The target was the ribosomal silencing factor RsfS from Desulfobacterales: MKNDPYPDIDVYLDAVSGKKARDIVALDVRGLTSIADVFIVCGGLSNRQVTAIADHIQITLKKDSGIRPLSVEGKKGGRWVLLDYGDVVIHVFLETERKFYDLEGLWTDAGRIPVKSDESP

The starting design was a 93-residue minibinder: SKELKKKVKKANKKIKKEFKKIRKEFRKDPEEGSKKLEKFLSVEEIKEKYGVDPEAIKPEVITQLPMLGLDSERIPKIAQKFKEAVKEVRKQQ

Predicted complex (target, then binder):
């Protein structure tokens, strides 16, 4: 069992949480792939909501922390948006597409980084 | 195993290189790009190029499909075809 903490991704999780993103999951993929250290996966109910979530993430990270993506893919279609921030890659799915691709199932060996989903008991 | 992890890492590097090439082809000629992508993800290519458990490369391939710059309507069809090709290779092992 490793004593190393999960990567500090709070700034990314805060940005994702700010616009009604659904079912946010953070996967620690260090040692499993060279794509990133962490995948953040979340969903939206419509193509427009998915695009709006992706836009909000980009705007928030830029304004609050000066963080810009290396690349953004799929934003126009609003079915699967990939925001590549280097060590963190954010996947914003239309909910139906999320179920089809099952990225969480593809990466079952990844550790789950705790996500603050509810501040109230 | 350590040896298997090295083989998967090498295969994944090759996948990244091919995806960059195929992205360029899609920009120039979408029909030719589609043809090359389909060949790259075929049963024949999986068997010939990777030499590892085909399930080991599936997460890398699927997760990187958006980097091809395709419209989001094509991605599910490609993902489905690839998942089927991986299953076919597994049955033959």
């Amino acid at each position: 069992m490793k004593n190393d903490p999960y990567p500090d991704i709070d700034v990314y999780l805060d940005a994702v949480s700010g616009k009604k993103a659904r079912d946010i999951v953070a996967l620690d993929v260090r040692g499993l792939t060279s794509i990133a250290d962490v995948f953040i996966v979340c969903g939206g109910l419509s193509n427009r909501q998915v695009t709006a979530i992706a836009d909000h993430i980009q705007i928030t990270l830029k304004k609050d922390s000066g963080i810009r993506p290396l690349s953004v893919e799929g934003k126009k279609g609003g079915r699967w948006v990939l925001l590549d921030y280097g060590d963190v890659v954010i996947h914003v799915f239309l909910e139906t597409e999320r179920k089809f691709y099952d990225l969480e199932g593809l990466w079952t060996d990844a550790g789950r980084i705790p996500v603050k989903s509810d501040e109230s008991p | 195993s350590k040896e298997l992890k090295k083989k998967v890492k090498k295969a994944n590097k090759k996948i990244k290189k091919e995806f960059k090439k195929i992205r360029k082809e899609f920009r120039k000629d979408p029909e030719e790009g589609s043809k090359k992508l389909e060949k790259f993800l075929s049963v024949e290519e999986i068997k010939e190029k990777y030499g590892v458990d085909p399930e080991a490369i599936k997460p890398e391939v699927i997760t990187q499909l958006p980097m091809l710059g395709l419209d989001s309507e094509r991605i599910p069809k490609i993902a489905q075809k690839f998942k089927e090709a991986v299953k076919e290779v597994r049955k033959q092992q």

The site on the target centred on strands carrying Phe39, Glu73, Trp80, Leu82 and Asp84. Around them lay a loop running from Gly31 to Ile35 and a largely helical stretch presenting Phe100, Tyr101, Leu103, Leu106 and Trp107. The binder met this surface mainly with helices 4 and 5, with some help from helix 1. Every structure and effect described here was computed, and none has been confirmed by experiment.

The first variant was Thr63Tyr, in binder helix 4. The threonine packed against the target's Ile35 and Phe39 and hydrogen-bonded to Trp107. The replacement was predicted to make the binder bind far worse. No reliable bound arrangement emerged, which suggested that a space suited to threonine could not take a large ring.

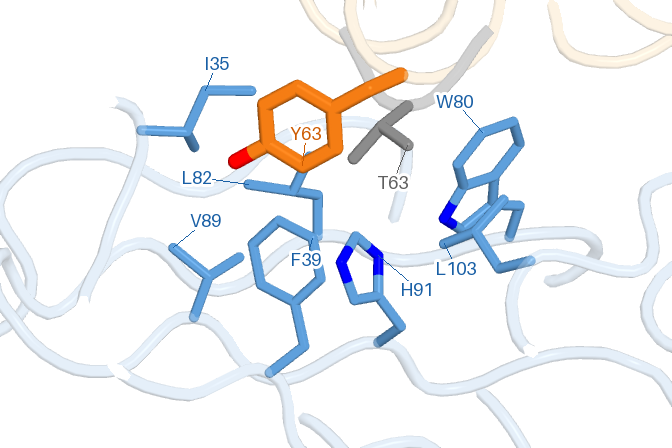
Thr63Tyr near the target's Ile35, Phe39 and His91, with the old side chain in gray, the new one in orange and target residues in blue. Only one of the repeated predictions is pictured each time, with dashes for its possible hydrogen bonds; the text follows the consensus of the predictions, so the two can differ.

Pro66Ile changed a helix 4 proline that rested on the target's Trp80 and Leu82. In the prediction it was strongly affinity-reducing. Isoleucine reached Trp80, Tyr101 and Leu103 but left Leu82, while the binder's Ser72 and Ile75 lost their packing on the target. The bulkier side chain probably displaced its neighbours, and the starting design remained the working design.

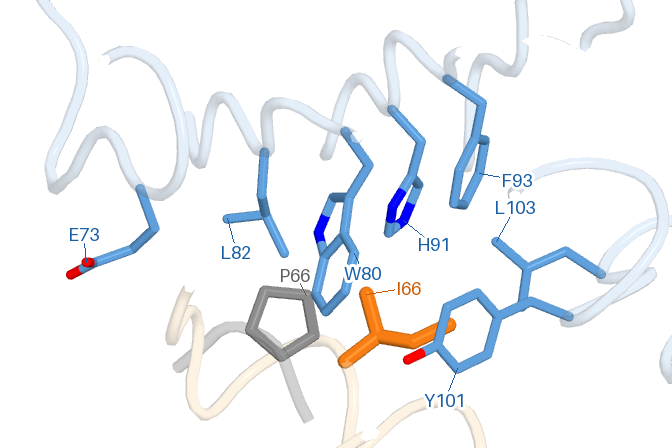
Pro66Ile among the target's Trp80, Leu82, Tyr101 and Leu103.

Met67Tyr altered the next position, where methionine only grazed the target's Glu73. Its predicted effect was to strengthen binding. Tyrosine lay against the target's Leu82 and Asp84 and hydrogen-bonded to Asp84. A ring tipped with a hydroxyl seemed well matched to a hydrophobic residue beside a carboxylate. Tyr67 was carried into the working design.

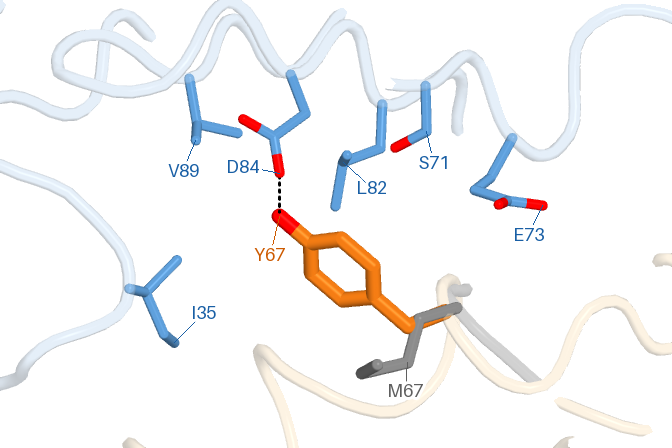
Met67Tyr beside the target's Glu73, Leu82 and Asp84.

Arg23Gln, in helix 1, replaced an arginine that formed a salt bridge with the target's Glu73. Predicted affinity was neither gained nor lost to any real degree. Glutamine hardly reached Glu73, so the bridge apparently contributed little, as is common for ion pairs that compete with water. Arg23 stayed.

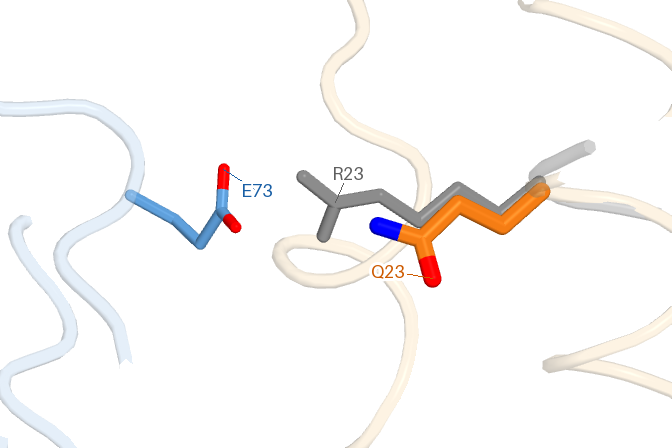
Arg23Gln opposite the target's Glu73.

Lys9Gln, also in helix 1, changed a lysine that just brushed the target's Gly31. With it, the modelled binder held the target about as firmly. Glutamine hydrogen-bonded to the Gly31 backbone, but this may merely have replaced bonds to water. The replacement was not kept.

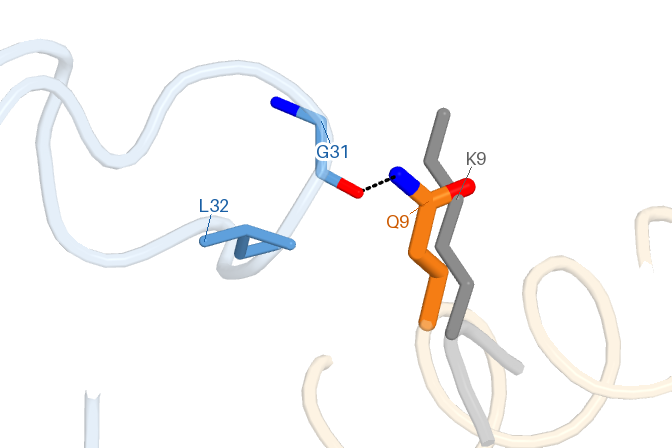
Lys9Gln next to the target's Gly31 and Leu32.

Tyr67Asp exchanged the tyrosine that packed on the target's Leu82 and bonded to Asp84. The variant was predicted to bind far worse, and it could not be placed on the target with confidence. Aspartate was probably too short to cover Leu82, and it would have brought negative charge near both Asp84 and Glu73.

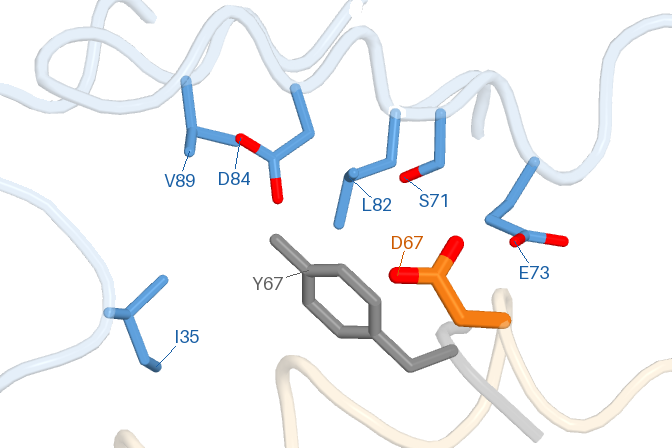
Tyr67Asp, laid onto the working design's pose, near the target's Glu73, Leu82 and Asp84.

Tyr67Gln put a neutral amide in place of the same ring over Leu82 and Asp84. It was computed to be affinity-reducing, though less severely than aspartate. Glutamine still packed on Leu82 but lost hold of Asp84. Avoiding a negative charge was apparently not enough without tyrosine's reach and breadth, so Tyr67 stayed.

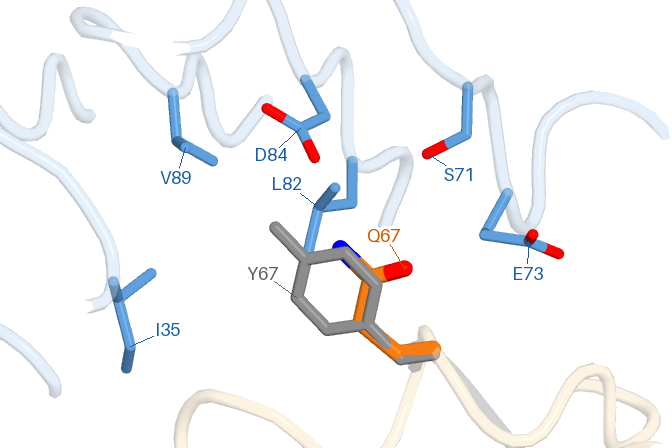
Tyr67Gln beside the target's Leu82 and Asp84.

Pro59Ile changed a helix 4 proline that sat against the target's Leu106 and Trp107. Its predicted effect was to weaken binding. Isoleucine kept those partners and added Leu32 and Phe39, but the binder's Thr63 lost its hydrogen bond to Trp107, and Lys16 lost its bond to the Ser34 backbone. The extra bulk may have nudged the helix out of position, showing that more contacts need not mean a better fit.

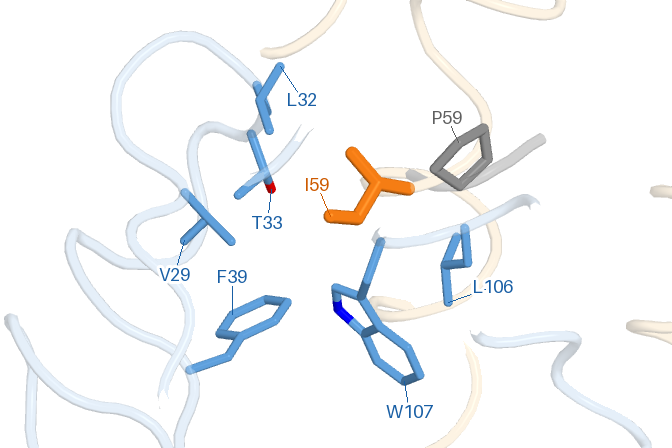
Pro59Ile among the target's Leu32, Phe39, Leu106 and Trp107.

Glu60Ala shortened a helix 4 residue that hydrogen-bonded to the target's Thr33 and packed on Ile35. Predicted affinity showed no clear gain or loss. Alanine made only glancing contact, and some nearby packing disappeared, but the binder's Asn12 now bonded to Thr33 and Lys16 formed a salt bridge with Asp84. Helix 1 may thus have made up the difference. Glu60 was retained.

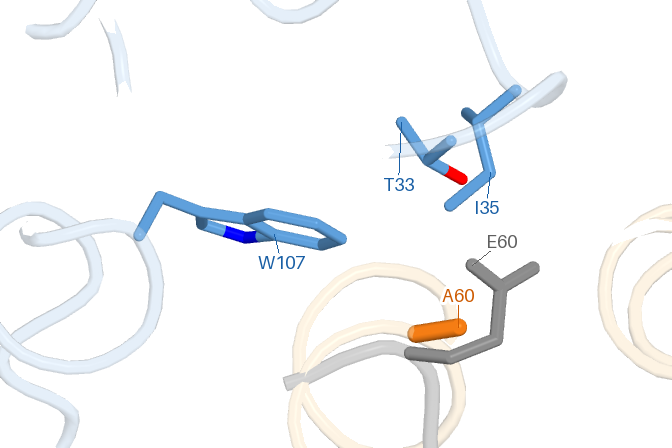
Glu60Ala near the target's Thr33, Ile35 and Trp107.

Ala79Lys, in helix 5, replaced an alanine packed against the target's Phe100 and Tyr101. With it, the binder was predicted to hold the target far less firmly, and no dependable complex was found. The methyl group probably let the helix lie close to these rings, where a long, charged side chain would be hard to accommodate.

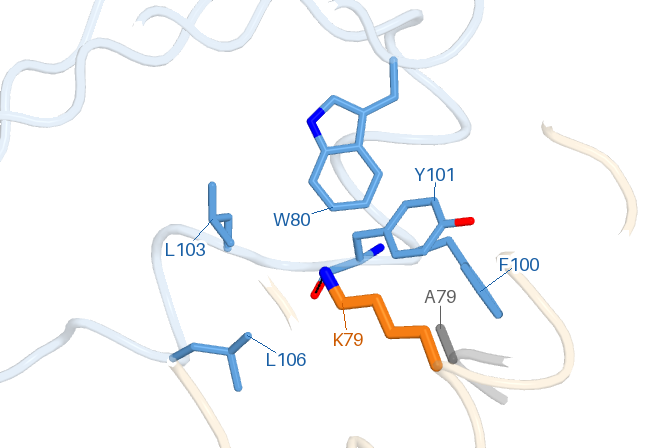
Ala79Lys by the target's Phe100, Tyr101 and Leu106.

Lys9Phe returned to the helix 1 lysine at the fringe of the target's Gly31. The replacement was predicted to make the binder bind better. Phenylalanine lay along Gly31, Leu32, Thr33 and Ser34, and the binder's Ile62 gained packing on Trp80. A broad, flat ring presumably covered this loop in a way that neither lysine nor glutamine could. Phe9 joined Tyr67 in the working design.

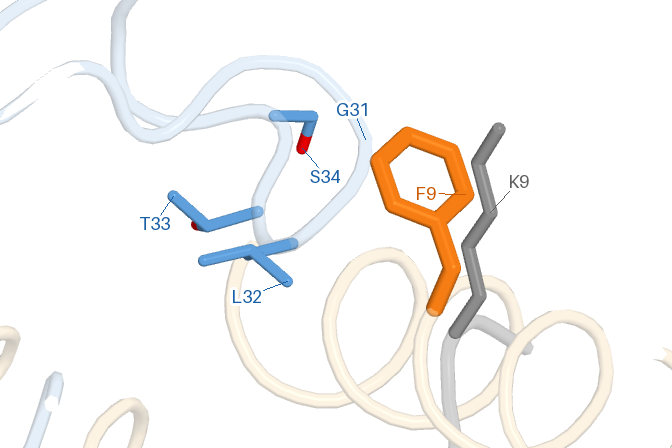
Lys9Phe alongside the target's Gly31, Leu32, Thr33 and Ser34.

Tyr67Met restored the original residue, now in the presence of Phe9, in place of the tyrosine on Leu82 and Asp84. It was predicted to be strongly affinity-reducing. Methionine again only skimmed Glu73, while the binder's Phe9 lost contact with Gly31, Asn12 with Leu32, and Ile62 with Trp80. Tyr67 therefore seemed to steady the wider interface, and Phe9 did not substitute for it.

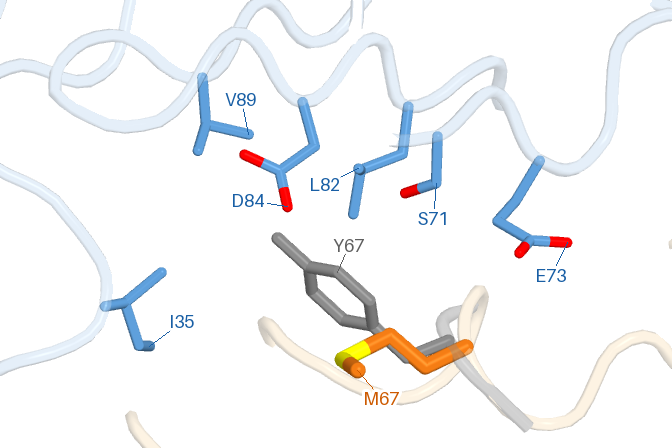
Tyr67Met near the target's Glu73, Leu82 and Asp84.

Thr63Glu replaced the threonine that touched the target's Ile35, Phe39 and Trp107. Its predicted effect was to weaken binding greatly. Glutamate kept all these contacts and added a hydrogen bond to His91, although the binder's Lys16 lost its bond to Ser34 and Ile62 left Trp80. The contacts alone hardly explained so large a drop. Burying a charge among hydrophobic residues was a likely cost, and glutamate, like tyrosine, may simply have been too large. Thr63 stayed.

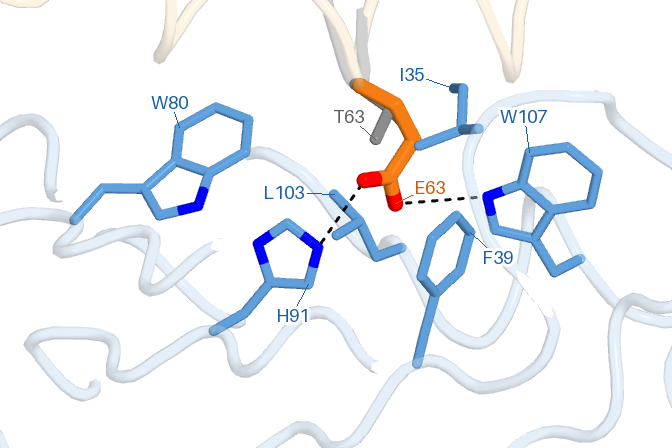
Thr63Glu among the target's Ile35, Phe39, His91 and Trp107.

Arg90Lys changed a helix 5 residue with no lasting contact with the target. Affinity was predicted to be essentially unchanged. Lysine also stayed clear of the target, as expected for a similar residue away from the interface, and it was not adopted.

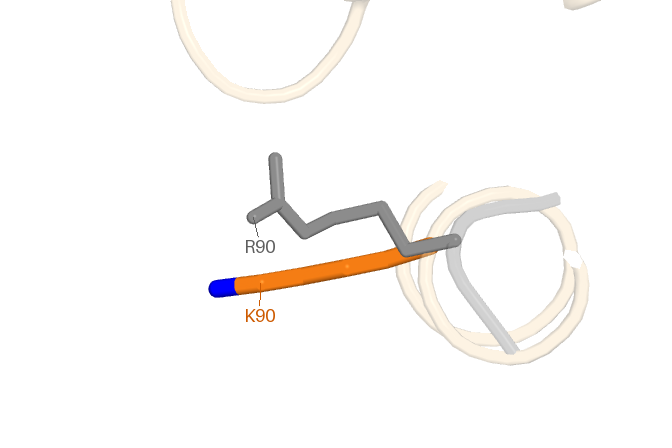
Arg90Lys, with no target residue close enough to be drawn.

Lys83Met, in helix 5, replaced a lysine that hydrogen-bonded to the backbone of the target's Phe100. With it, the modelled binder held the target about as firmly. Methionine packed on Phe100 instead, apparently trading one modest interaction for another. Lys83 remained.

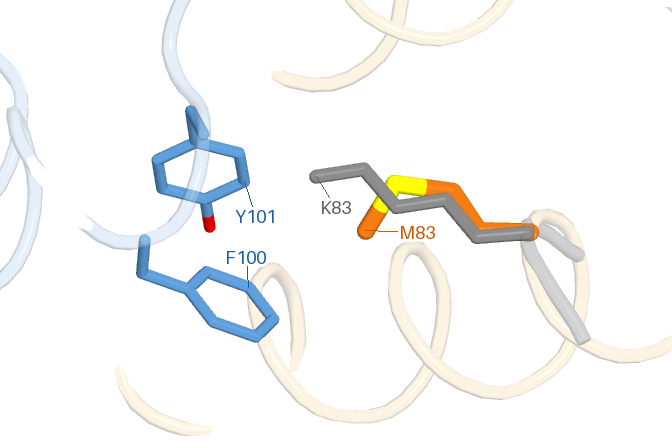
Lys83Met beside the target's Phe100 and Tyr101.

Lys87Glu reversed the charge of a helix 5 residue that made no persistent contact with the target. The variant was predicted to bind much as before. Glutamate did not engage the target either, so charge here seemed to matter little, and Lys87 was kept.

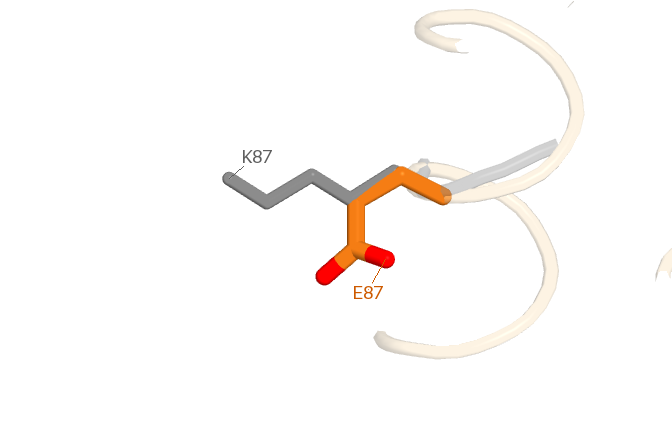
Lys87Glu, with no target residue near enough to be shown.

The best design overall carried Met67Tyr and Lys9Phe. It had a confidently modelled interface and was predicted to bind far better than the starting design.

Its sequence was: SKELKKKVFKANKKIKKEFKKIRKEFRKDPEEGSKKLEKFLSVEEIKEKYGVDPEAIKPEVITQLPYLGLDSERIPKIAQKFKEAVKEVRKQQ

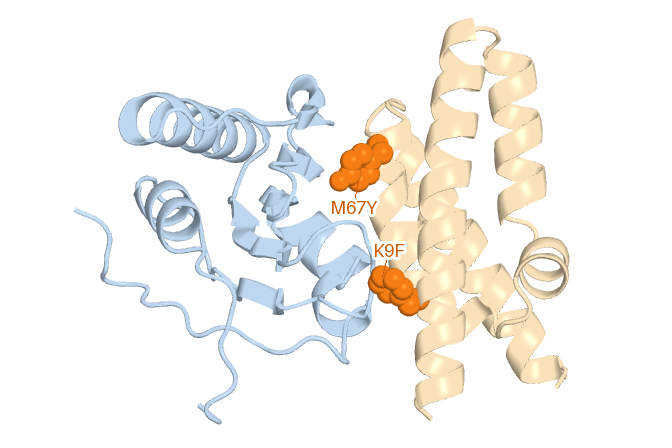
The final complex, with the target in pale blue, the binder in pale orange and the changed side chains, Phe9 and Tyr67, as orange spheres.

Taken together, the predictions favored a closely fitted core of small side chains with aromatic rings at its margins. In the binder's core, they favored Pro59 against the target's Leu106 and Trp107, Thr63 against Ile35, Phe39 and Trp107, Pro66 on Trp80 and Leu82, and Ala79 against Tyr101. At the margins, they favored tyrosine at binder position 67, covering Leu82 and bonding to Asp84, and phenylalanine at position 9, lying along the loop from Gly31 to Ser34. Binder positions 23, 60, 83, 87 and 90 tolerated the one replacement tried at each. The predictions argued against added bulk at positions 59, 63, 66 and 79, against charged residues at 63 and 79, and against giving up the ring at 67, whether for a flexible side chain or for an acid facing the target's carboxylates.